# Designing a minibinder against a DUF86 domain-containing protein

The target is a DUF86 domain-containing protein from Candidatus Marsarchaeota group 2.

Target sequence: MSEEEFWSCYSEIEEAAHSSFEEFASSDKLLDKALEGIRGCLRVTEGEAKRLAERMGLDVNGNIIELSWVLAKARVISPKLLDDLEDVYAISQKGADRLTVYSALIRSMEVIEALWSSVRSQLNEPTHR

Starting binder sequence: ERYKYDLSSFNDIELRILHKRLKILAENTEDDEELDEIIDAMRAAYREIRKRGMFVFEFLDDN

All structures and outcomes here are computed predictions, not measurements, and real binding may differ.

## Design 1: R43Y

Binder R43, in helix 2, rests against target W69. Swapping it for tyrosine is predicted to be very harmful.

Y43 still meets W69, so the contacts do little to explain the drop. A rigid ring may fit here less easily than a flexible chain. The starting design remains the running best.

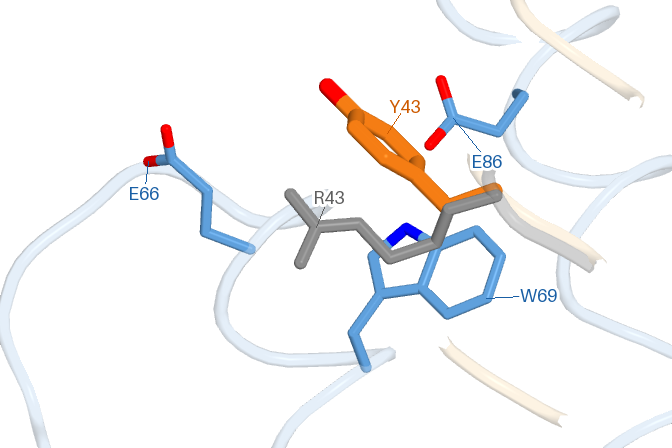
R43Y near target E66, W69 and E86, with the old side chain gray, the new one orange and target residues blue. Throughout, dashed lines are the polar contacts of just the one model drawn; a bond that most other predictions lack is treated as absent in the text.

## Design 2: F55W

F55 lies in the binder loop after helix 2, touching target D87 and T100. With tryptophan here, predicted affinity increases.

W55 keeps those partners and also reaches target A90 and I91, suggesting that its broader ring covers more nonpolar surface. F55W is carried forward.

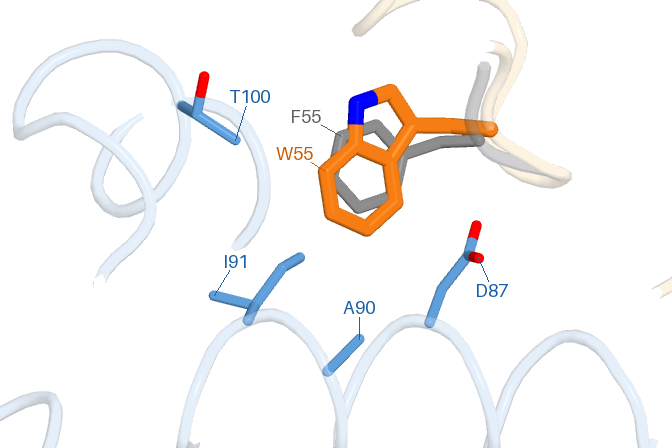
F55W beside target D87, A90, I91 and T100.

## Design 3: M42Q

In the running best, M42 of helix 2 contacts target W69 and P79. The swap to glutamine is predicted to be neutral.

Q42 stays against W69 and hydrogen-bonds to target D83 and the backbone of P79. These bonds may just offset the cost of taking an amide out of water. M42 is retained.

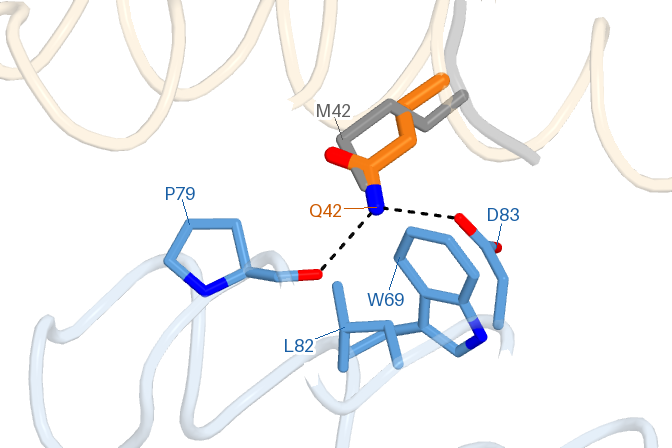
M42Q among target W69, P79, L82 and D83.

## Design 4: A26W

Tryptophan replaces binder A26, a helix 1 residue that sits against target P79. Predicted affinity decreases sharply.

W26 reaches target W69, P79 and L82, but binder I39 loses target A72 and L82, and binder E27 loses its hydrogen bond to target S78. The large ring probably crowds its neighbors out of place. A26 stays.

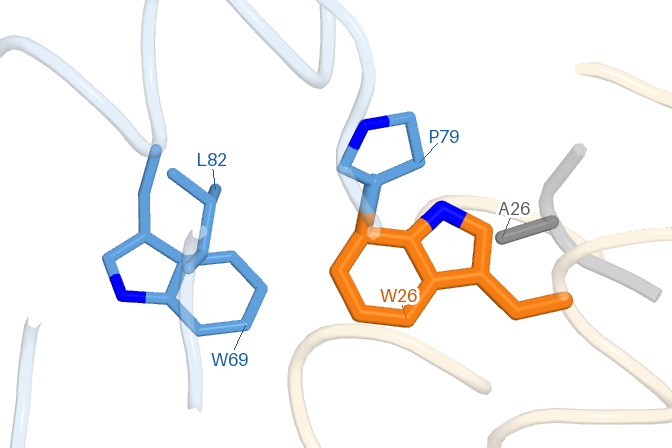
A26W with target W69, P79 and L82.

## Design 5: E27Q

Binder E27, in helix 1, hydrogen-bonds to target S78 and leans on K80. Changing it to glutamine is predicted to be harmless, though it brings no gain.

Q27 gives up the S78 bond and lies against target P79 and K80. Neither that bond nor the negative charge appears essential. The running best keeps E27.

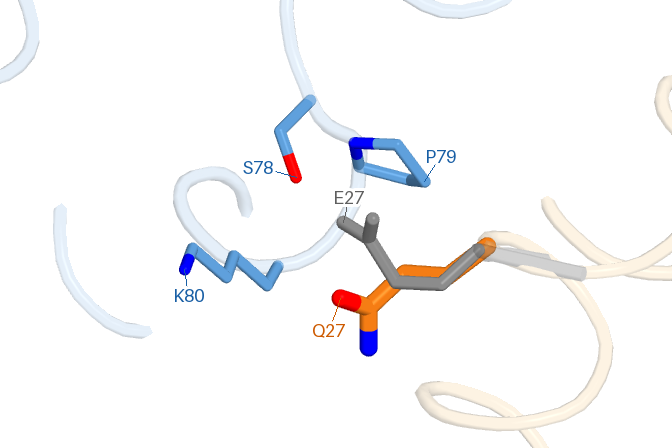
E27Q next to target S78, P79 and K80.

## Design 6: V56E

V56, in the binder loop, touches target D83 and D87, and its backbone hydrogen-bonds to D87. Glutamate here is predicted to be strongly deleterious.

E56 makes no lasting contact with the target, and the backbone bond disappears. Repulsion from the target aspartates is a likely cause, perhaps compounded by the longer side chain. The swap is discarded.

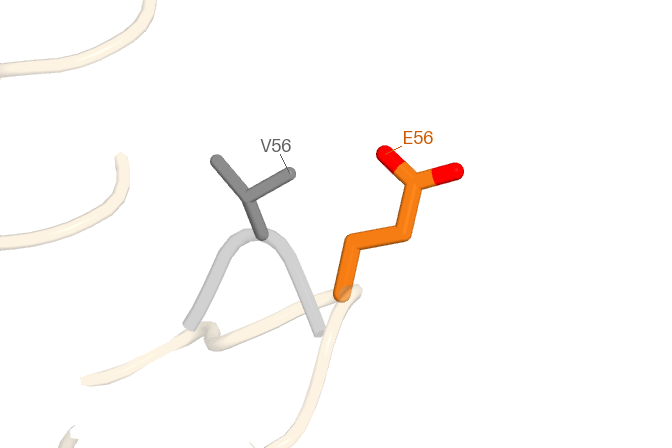
V56E, with the old binder laid onto the new pose and no target residue near enough to draw.

## Design 7: F57Y

Binder loop residue F57 contacts target D84, D87, V88 and R107, with a backbone hydrogen bond to D87. With tyrosine in its place, predicted affinity is lower.

Y57 holds on to D87, including the backbone bond, but loses the other partners. The added hydroxyl may make the side chain too long or too polar for this site. F57 is kept.

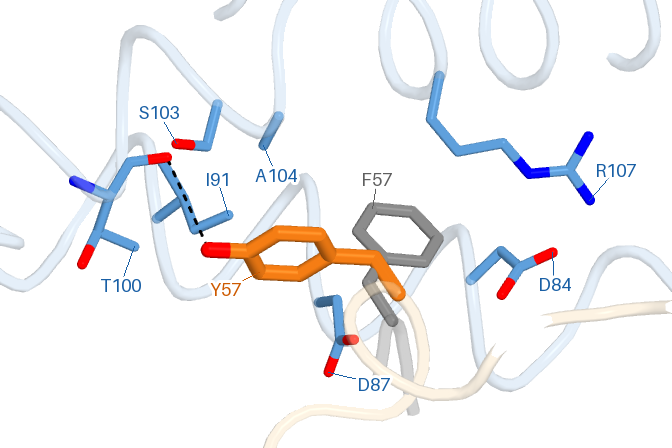
F57Y amid target residues including D84, D87, A104 and R107.

## Design 8: Y46H

Y46, in binder helix 2, lies across target D83 and E86 and hydrogen-bonds to the side chain and backbone of D87. The swap to histidine is predicted to be very harmful.

H46 still touches D83 and E86, but bonds to D83 instead of D87. Histidine is probably too short to stand in for the tyrosine hydroxyl, and Y46 remains.

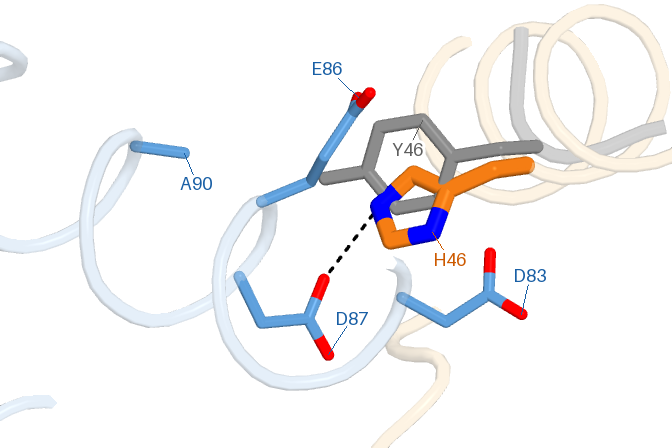
Y46H alongside target D83, E86, D87 and A90.

## Design 9: W55K

Lysine replaces W55, the binder loop residue covering target D87, A90, I91 and T100. Predicted affinity is much lower.

K55 finds no stable partner, and the binder shifts on the target. Although lysine could in principle pair with D87, it apparently cannot replace the packing of a flat ring. W55 stays.

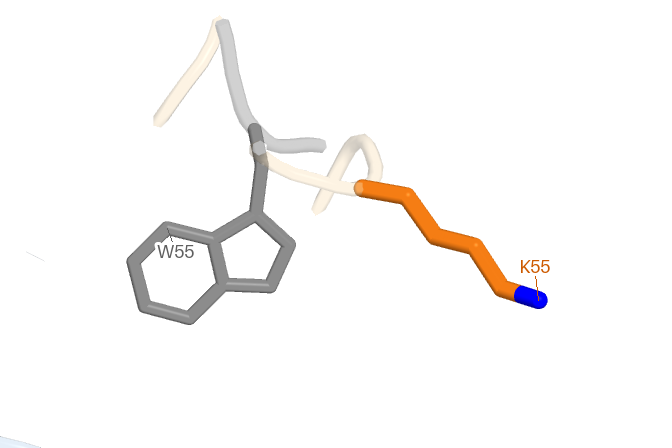
W55K, with the old binder superimposed on the new pose and no target residue within drawing range.

## Design 10: V56A

Binder V56, which sits against target D83 and D87 and bonds to D87 through its backbone, is trimmed to alanine. This is predicted to be beneficial.

A56 preserves the D83 contact and the backbone bond, while neighboring binder F57 gains target A104 and V111. A smaller side chain may let the loop settle more closely. V56A joins F55W in the running best.

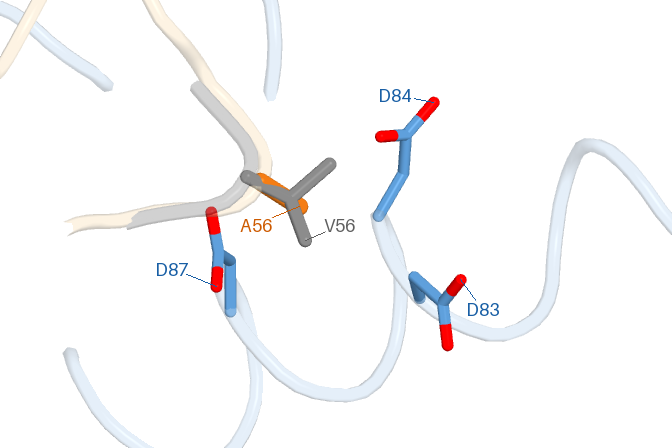
V56A beside target D83, D84 and D87.

## Design 11: R43E

In the running best, R43 touches target W69 and forms a salt bridge with target E66. Reversing its charge with glutamate leaves predicted affinity about the same.

E43 loses the salt bridge but keeps W69. Set beside R43Y, this suggests that shape or flexibility matters more here than charge. R43 is retained.

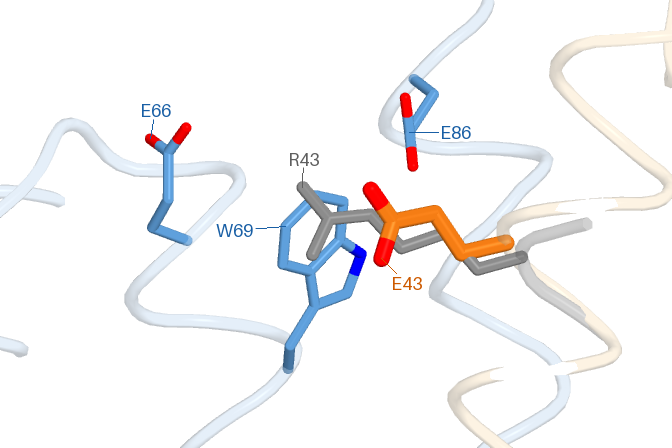
R43E near target E66, W69 and E86.

## Design 12: R50H

R50, in binder helix 2, only grazes target D87 and A90. When it becomes histidine, predicted affinity decreases.

H50 merely brushes target K94, so direct contacts explain little. Binder Y46 loses its hydrogen bond to the backbone of target D87, hinting at an indirect effect. The swap is not adopted.

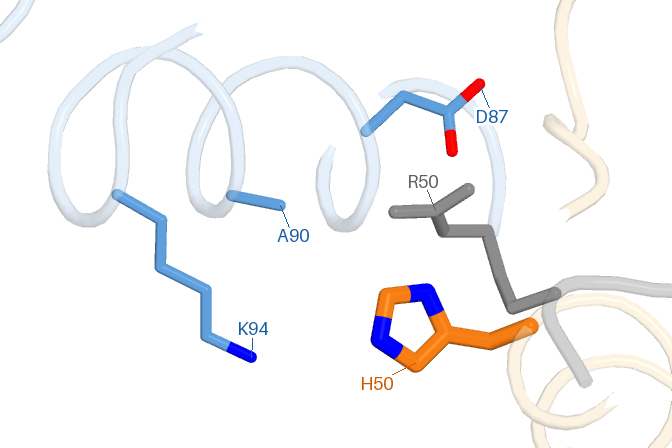
R50H with target D87, A90 and K94.

## Design 13: A56L

Binder A56 touches target D83 and makes a backbone hydrogen bond to D87. Leucine at this loop position is predicted to be highly deleterious.

L56 keeps both interactions, yet binder F57 loses target A104 and V111, and binder F59 also loses A104. Extra bulk probably props the loop away from the target, consistent with alanine outperforming valine and glutamate. A56 stays.

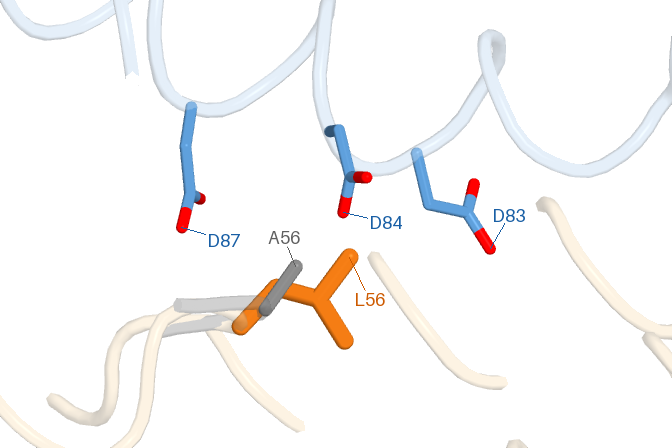
A56L next to target D83, D84 and D87.

## Design 14: L60M

L60, in binder helix 3, nestles against target T100, S103 and A104. Swapping it for methionine is predicted to be harmful.

M60 meets target R107 instead, and binder F57 loses target D84, V88 and R107. Leucine's compact, branched shape may seat this end of the binder better. L60 is kept.

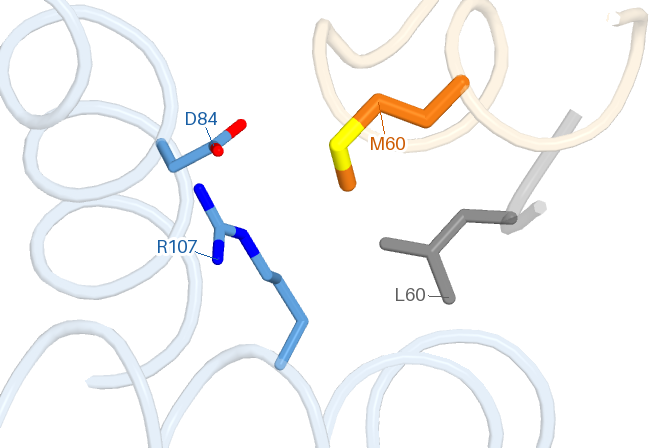
L60M near target D84 and R107, with the old binder overlaid on the new pose.

## Design 15: F57I

Binder F57 now contacts target D84, D87, V88, A104, R107 and V111. Replacing it with isoleucine is predicted to be helpful.

I57 retains D84, D87, R107 and the backbone bond to D87. Binder N63 gains target L99, while binder F59 loses target A104 and R107. This sparser packing does not explain the gain, though a compact nonpolar side chain may fit more comfortably. F57I is carried forward.

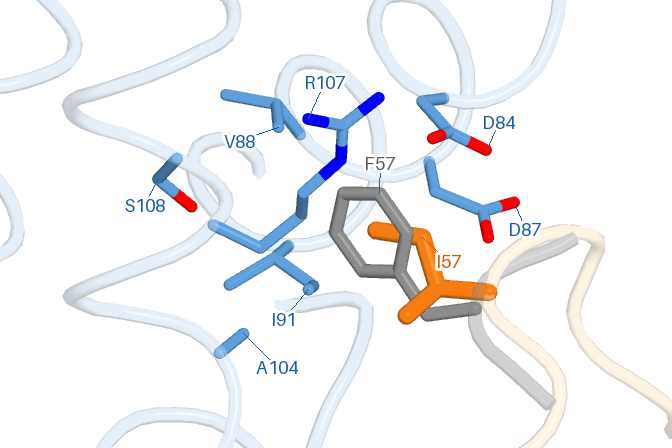
F57I amid target residues including D84, D87, V88 and R107.

## Design 16: W55F

Binder W55, now against target D87, I91 and T100, reverts to phenylalanine. Predicted affinity is lower than for the running best.

F55 touches the same residues, but binder L60 loses target T100. The smaller ring probably covers the patch less fully, in agreement with design 2. W55 remains.

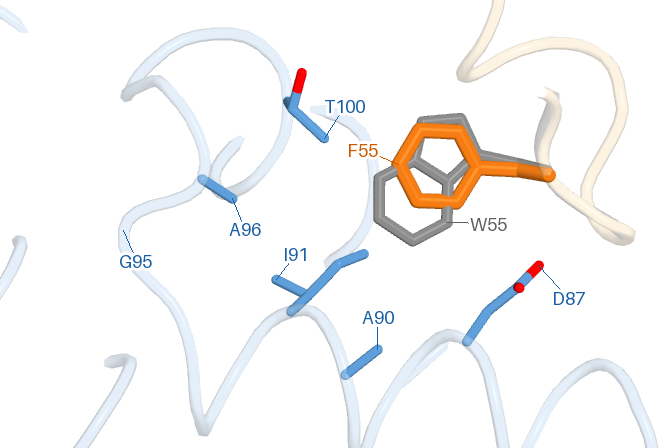
W55F among target residues including D87, A90, I91 and T100.

## The final design

The best design overall combines F55W, V56A and F57I, and its predicted affinity is much higher than that of the starting binder. Its interface is modelled with confidence.

Final binder sequence: ERYKYDLSSFNDIELRILHKRLKILAENTEDDEELDEIIDAMRAAYREIRKRGMWAIEFLDDN

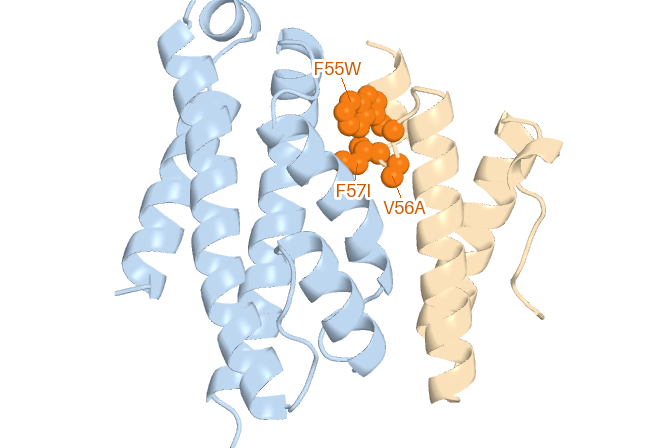
The final complex, with the target pale blue, the binder pale orange and the side chains changed by F55W, V56A and F57I as orange spheres.

## What this target wants from a binder

The predictions favor a binder organized around target D87, which is hydrogen-bonded by binder Y46 and the backbone of binder positions 56 and 57. Within that loop, they favor tryptophan at 55 to cover target I91 and T100, a small alanine at 56, and compact, nonpolar isoleucine at 57. Leucine is preferred at binder position 60, against target T100, S103 and A104, and arginine fares better than histidine at binder position 50.

The binder's first two helices supply most of the remaining modelled interface. Its small A26 meets target P79, its nonpolar I39 and M42 meet target W69, and its acidic D32 and D40 pair with target R75 and K73, respectively. Of these binder positions, 32, 39 and 40 are untested. The binder tolerates glutamine at 27 or 42 and glutamate at 43, without predicted benefit.

The predictions disfavor bulk at binder positions 26 and 56, glutamate at 56, tyrosine at 43 or 57, histidine at 46, lysine at 55 and methionine at 60. Overall, they favor side chains that fit their space and preserve the hydrogen bonds to target D87, even when a larger residue would touch more of the target.